# Binder design against a Mycobacterium arylsulfatase

Target sequence: MVAEVTVDTTGAEGVLFKQGGAHGGHVLFIADGRLHYVYNFLGERQQLLSSVGPIPLGHHLFGVRYARTGTVPNSHTPLGDLTMYFDHNEVGSLADVTTHPGTFGLAGAGITVGRNGGSAVSSRYKAPFAFTGGSIARVTIDLSGRPYEDVEKELALAFSRD

Starting binder sequence: SEIERLKKEFGLDVEISYDPDNPDIITIKVSEPKKKRPPGVDDEEVIDAMYAIIQQLMAEYGLDMILMDIIAENEERLEMVMKARRKPQ

All structures and binding effects described here are computed predictions, not measurements.

## The binding strand and its surroundings

Q: Binder loop residue Asp42 forms a salt bridge with target Arg115, and strand residue Leu67 rests on target Thr140 and Asp142. Can I order phenylalanine in place of Asp42 with arginine in place of Leu67 without losing binding?

A: Yes, predicted binding improves greatly, making this variant the current lead. Phe42 covers the target's hydrophobic Val113 and Ile136. Arg67 keeps leucine's contacts and adds salt bridges to target Asp142 and Glu154, despite nearby positive charges. Either change could contribute.

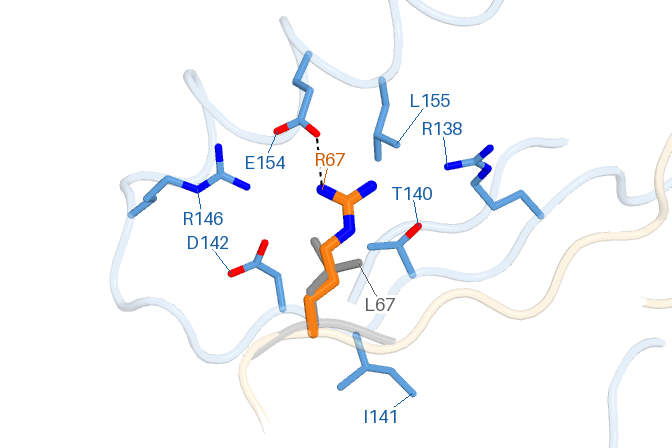
Arginine (orange, new) in place of Leu67 (gray, old), with target residues in blue, including Thr140, Asp142 and Glu154. The close-ups each come from a single predicted structure, whose polar contacts are dashed; the text goes by what most predictions agree on, which may be fewer bonds.

Q: Binder helix residue Tyr51 touches target Ile111 and hydrogen-bonds to target Leu106's backbone. Does histidine in place of Tyr51 cost affinity?

A: No, predicted affinity is preserved, and the lead stands. Histidine keeps both contacts and also leans on Leu106, so a smaller polar ring seems sufficient.

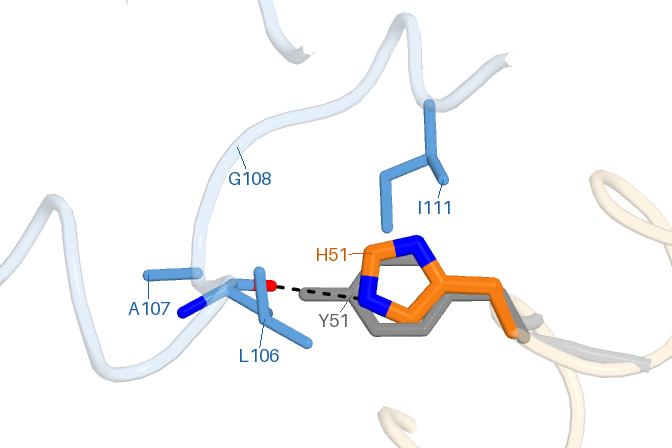
Histidine in place of Tyr51, with target Leu106 and Ile111.

Q: Met82, on another binder strand, only grazes target Leu106. Should I prioritize glutamate in place of Met82?

A: No particular reason; predicted binding is about the same, and the lead stays. Glutamate makes no lasting target contact, suggesting a peripheral position.

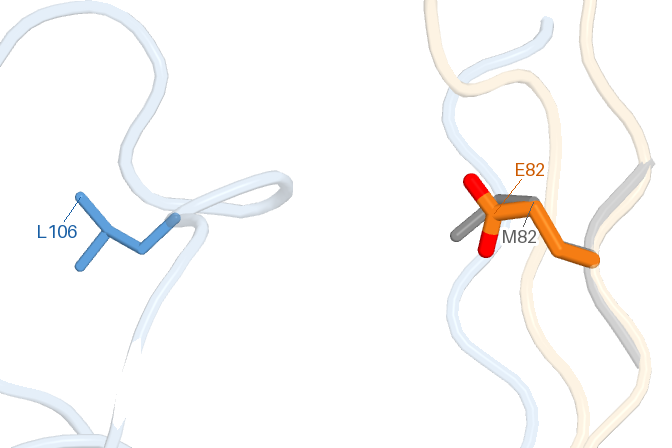
Glutamate in place of Met82, with target Leu106.

Q: Binder Ala72, just past the binding strand, shares a backbone hydrogen bond with target Ala137. Is binding tighter, looser or the same with proline in place of Ala72?

A: Looser, by prediction, so it is dropped. Proline, which lacks a backbone NH, loses that bond. It touches target Val113 and Ile136, while binder Phe42 leaves Ile136 and binder Arg67 loses its bridge to target Asp142. Added bulk may crowd Phe42.

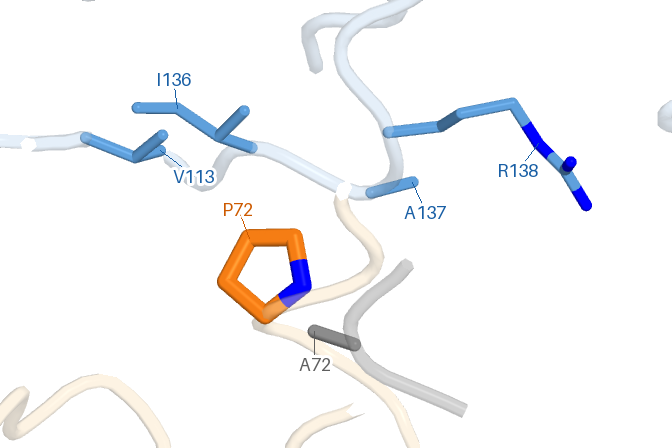
Proline in place of Ala72, with target Val113, Ile136 and Ala137.

Q: Ile71, on the binding strand, lies against target Arg138. Can I order tyrosine in place of Ile71 without losing binding?

A: No, binding likely drops, and the lead stays. Tyrosine keeps the contact and adds a hydrogen bond to Arg138, while binder Met65 loses target Ile141. These contacts do not clearly explain the decline.

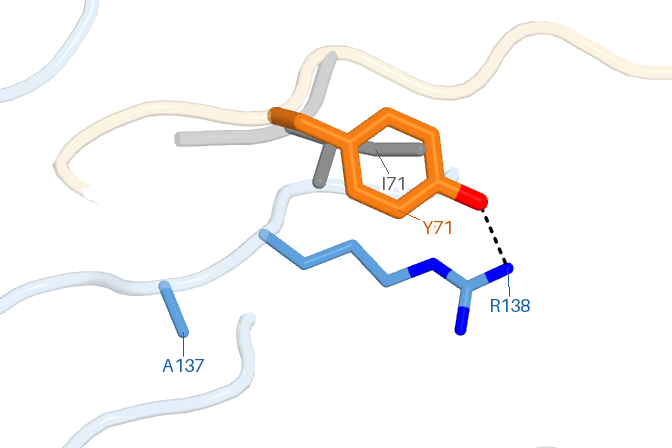
Tyrosine in place of Ile71, with target Ala137 and Arg138.

## The hydrophobic patch and the charges along the strand

Q: Binder Phe42 covers target Val113 and Ile136. Does lysine in place of Phe42 cost affinity?

A: Yes, predicted affinity falls, so Phe42 stays. Lysine finds no stable contact, and binder Glu44 and Ile47 lose contacts too, although binder Asp48 now pairs with target Arg115. Uncovering the hydrophobic patch is the likely cost.

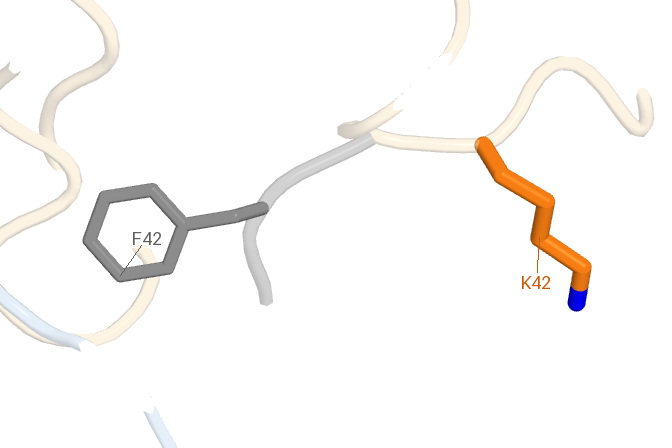
Lysine in place of Phe42, with the old binder overlaid on the new pose and no target residue close enough to draw.

Q: Binder Arg67 rests on target Thr140 and Asp142 and forms salt bridges with Asp142 and Glu154. Should I prioritize isoleucine in place of Arg67?

A: No, predicted binding falls, so Arg67 stays. Isoleucine merely touches Asp142. Reaching the acidic pair apparently outweighs any repulsion from target Arg138 and Arg146.

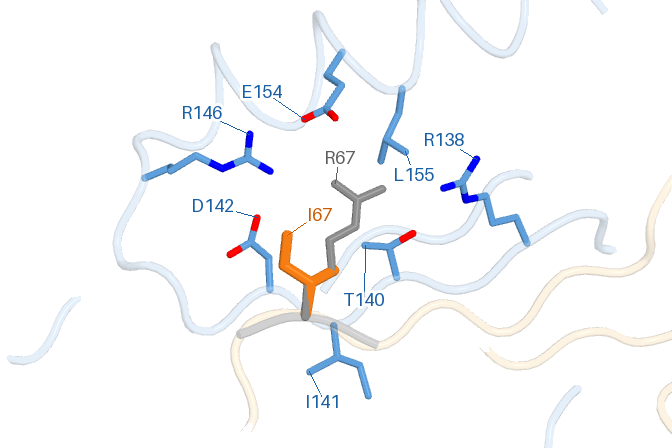
Isoleucine in place of Arg67, with target Thr140, Asp142 and Glu154.

Q: Binder Phe42 sits on target Val113 and Ile136, and binder Ile71 on target Arg138. What is the verdict on aspartate in place of both Phe42 and Ile71: tighter, looser or the same?

A: Looser in the model, and the lead stands. Asp42 trades the hydrophobic patch for a salt bridge to target Arg115. Asp71 and binder Glu73 pair with Arg138, while binder Asp69 stops doing so. This variant alone cannot separate the changes.

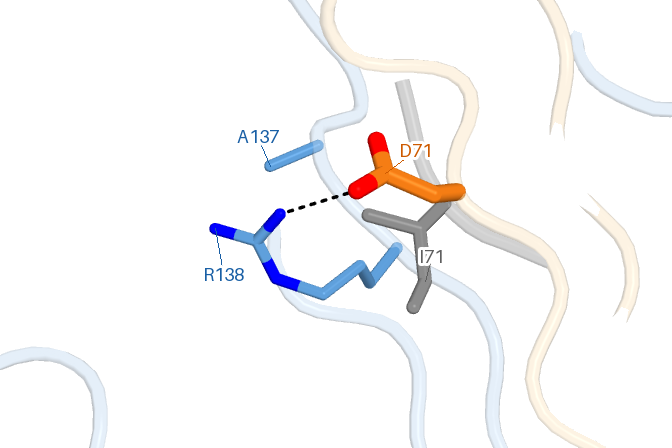
Aspartate in place of Ile71, with target Ala137 and Arg138.

Q: Binder helix residue Glu44 touches target Thr112 and pairs with target Arg115. Can I order lysine in place of Glu44 without losing binding?

A: Yes, predicted binding holds steady, though Glu44 stays in the lead. Lysine gives up the salt bridge but touches target Thr112 and Gly117, so that bridge probably adds little.

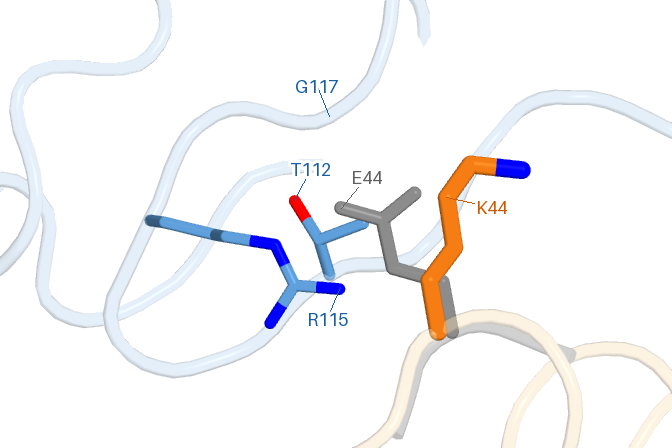
Lysine in place of Glu44, with target Thr112, Arg115 and Gly117.

Q: Binder Phe42 lays its ring on target Val113 and Ile136. Does leucine in place of Phe42 cost affinity?

A: Yes, predicted affinity declines, and the change is dropped. Leucine holds no lasting target contact. Being hydrophobic seems insufficient without the ring's reach and breadth.

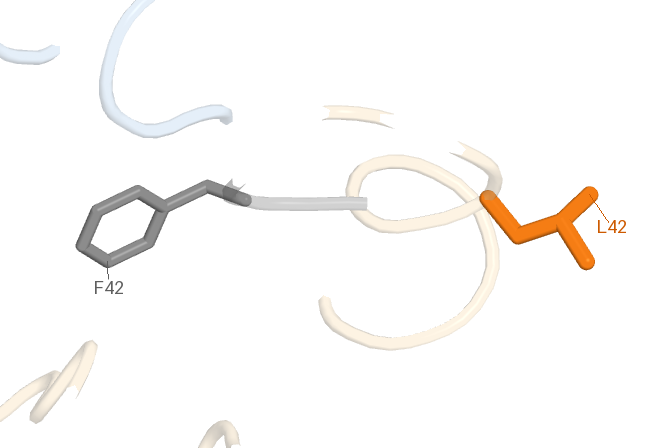
Leucine in place of Phe42, with the old binder overlaid on the new pose and no target residue near enough to show.

Q: Binder Phe42 contacts target Val113 and Ile136, while binder Arg67 bridges to target Asp142 and Glu154. Should I prioritize valine in place of Phe42 with tyrosine in place of Arg67?

A: No, predicted binding falls sharply, and the lead stays. Valine touches Val113 and makes a backbone hydrogen bond to target Arg115, but misses Ile136. Tyrosine touches Asp142 without either salt bridge. Both losses may contribute.

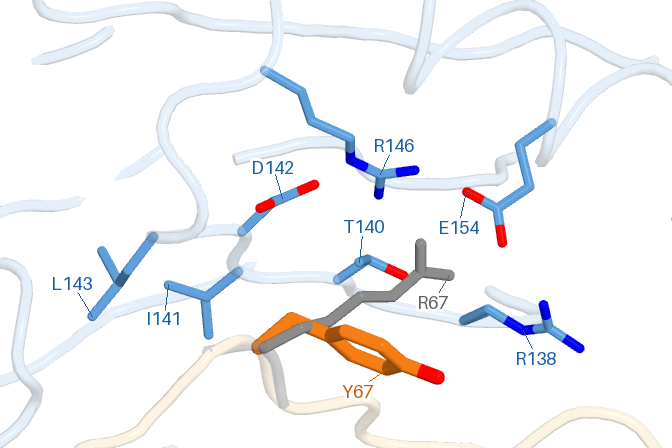
Tyrosine in place of Arg67, with target Thr140, Asp142 and Glu154.

Q: Binder helix residue Ile47 touches target Ile111 and Val113, while binder Phe42 covers Val113 and Ile136. Is binding tighter, looser or the same with valine in place of Phe42 and methionine in place of Ile47?

A: Looser, by prediction, so neither is kept. Methionine retains isoleucine's contacts and adds target Thr112, but valine only brushes target Arg115. Losing the ring is a plausible cause, though methionine's own effect is unknown.

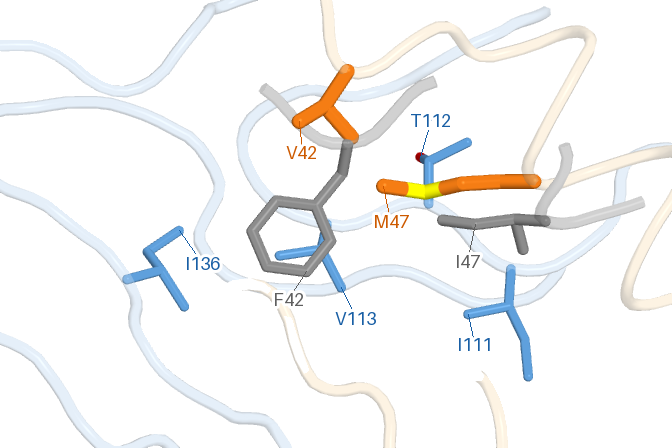
Methionine in place of Ile47 and valine in place of Phe42, with target Ile111, Thr112, Val113 and Ile136.

## Around target Ala137, Arg138 and Ile111

Q: Binder Ile71 lies against target Arg138. Can I order aspartate in place of Ile71, by itself, without losing binding?

A: Yes, predicted binding improves, and this becomes the current lead. Aspartate keeps the contact and takes over the salt bridge to Arg138 from binder Asp69. A small, negative side chain seems to suit this spot better than isoleucine or tyrosine. The earlier double-aspartate variant therefore probably suffered from losing Phe42.

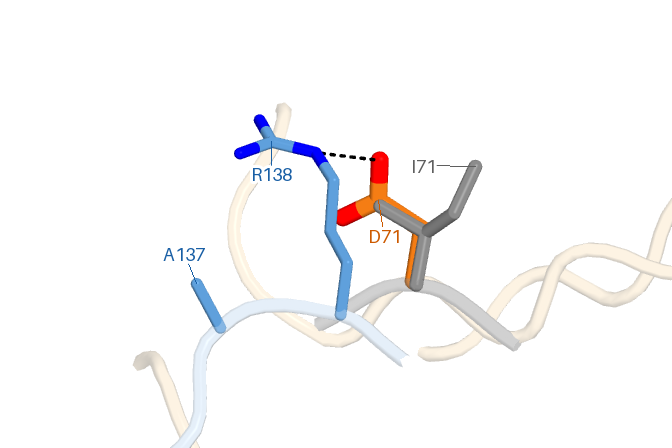
Aspartate in place of Ile71, beside target Ala137 and Arg138.

Q: Binder Tyr51 now hydrogen-bonds to target Gln19 and touches Ile111, while binder Ala72 bonds to target Ala137's backbone. Does histidine in place of Tyr51 with valine in place of Ala72 cost affinity?

A: Yes, predicted affinity drops steeply, and the lead stands. Histidine trades Gln19 for target Leu106's backbone. Valine keeps the backbone bond and presses on target Val113, Ile136 and Ala137, while binder Phe42 loses Ile136. Histidine was tolerated earlier, which casts suspicion on valine.

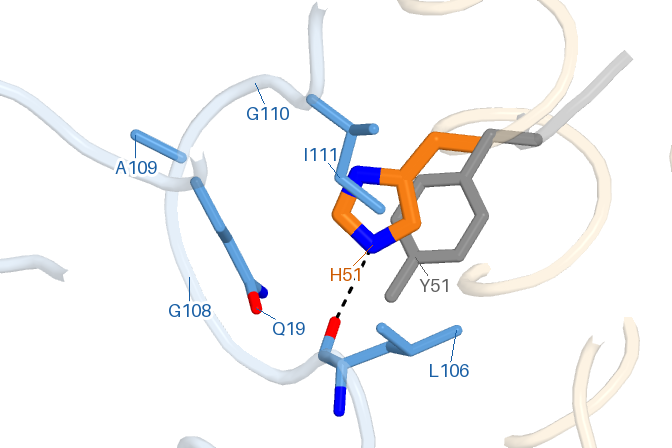
Histidine in place of Tyr51, with target Gln19, Leu106 and Ile111.

Q: Binder Ala72 meets target Ala137 backbone to backbone. Should I prioritize valine in place of Ala72 alone?

A: No, predicted binding falls heavily, so Ala72 stays. Valine keeps the hydrogen bond and touches target Ile136 and Ala137, but binder Phe42 loses both Ile136 and Val113. Like proline, valine probably intrudes on space the ring needs.

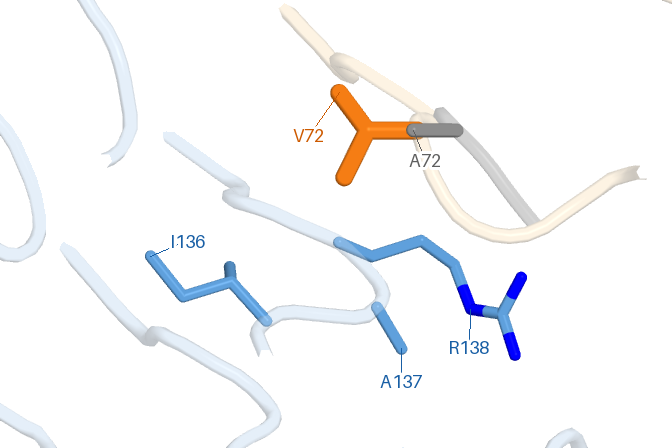
Valine in place of Ala72, with target Ile136, Ala137 and Arg138.

## What this target wants

The best design carries Phe42, Arg67 and Asp71, and is predicted to bind far better than the starting binder.

Final binder sequence: SEIERLKKEFGLDVEISYDPDNPDIITIKVSEPKKKRPPGVFDEEVIDAMYAIIQQLMAEYGLDMIRMDIDAENEERLEMVMKARRKPQ

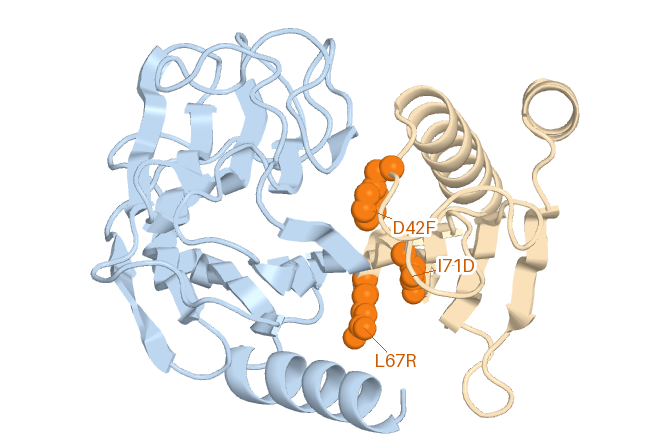
The final complex, with the target pale blue, the binder pale orange and side chains that differ from the start as orange spheres.

The predictions favor a binder strand whose residues 66, 68, 70 and 72 pair backbone to backbone with target Leu143, Ile141, Val139 and Ala137. Along it, they favor a long, positive side chain at 67 for target Asp142 and Glu154, and a short, negative one at 71 for target Arg138. They also favor an aromatic ring at binder position 42 over target Val113 and Ile136, with a small alanine at 72 leaving it room.

Binder positions 44, 51 and 82 tolerate the single changes tried. The predictions argue against charged or smaller side chains at 42, uncharged ones at 67, tyrosine at 71, and proline or valine at 72.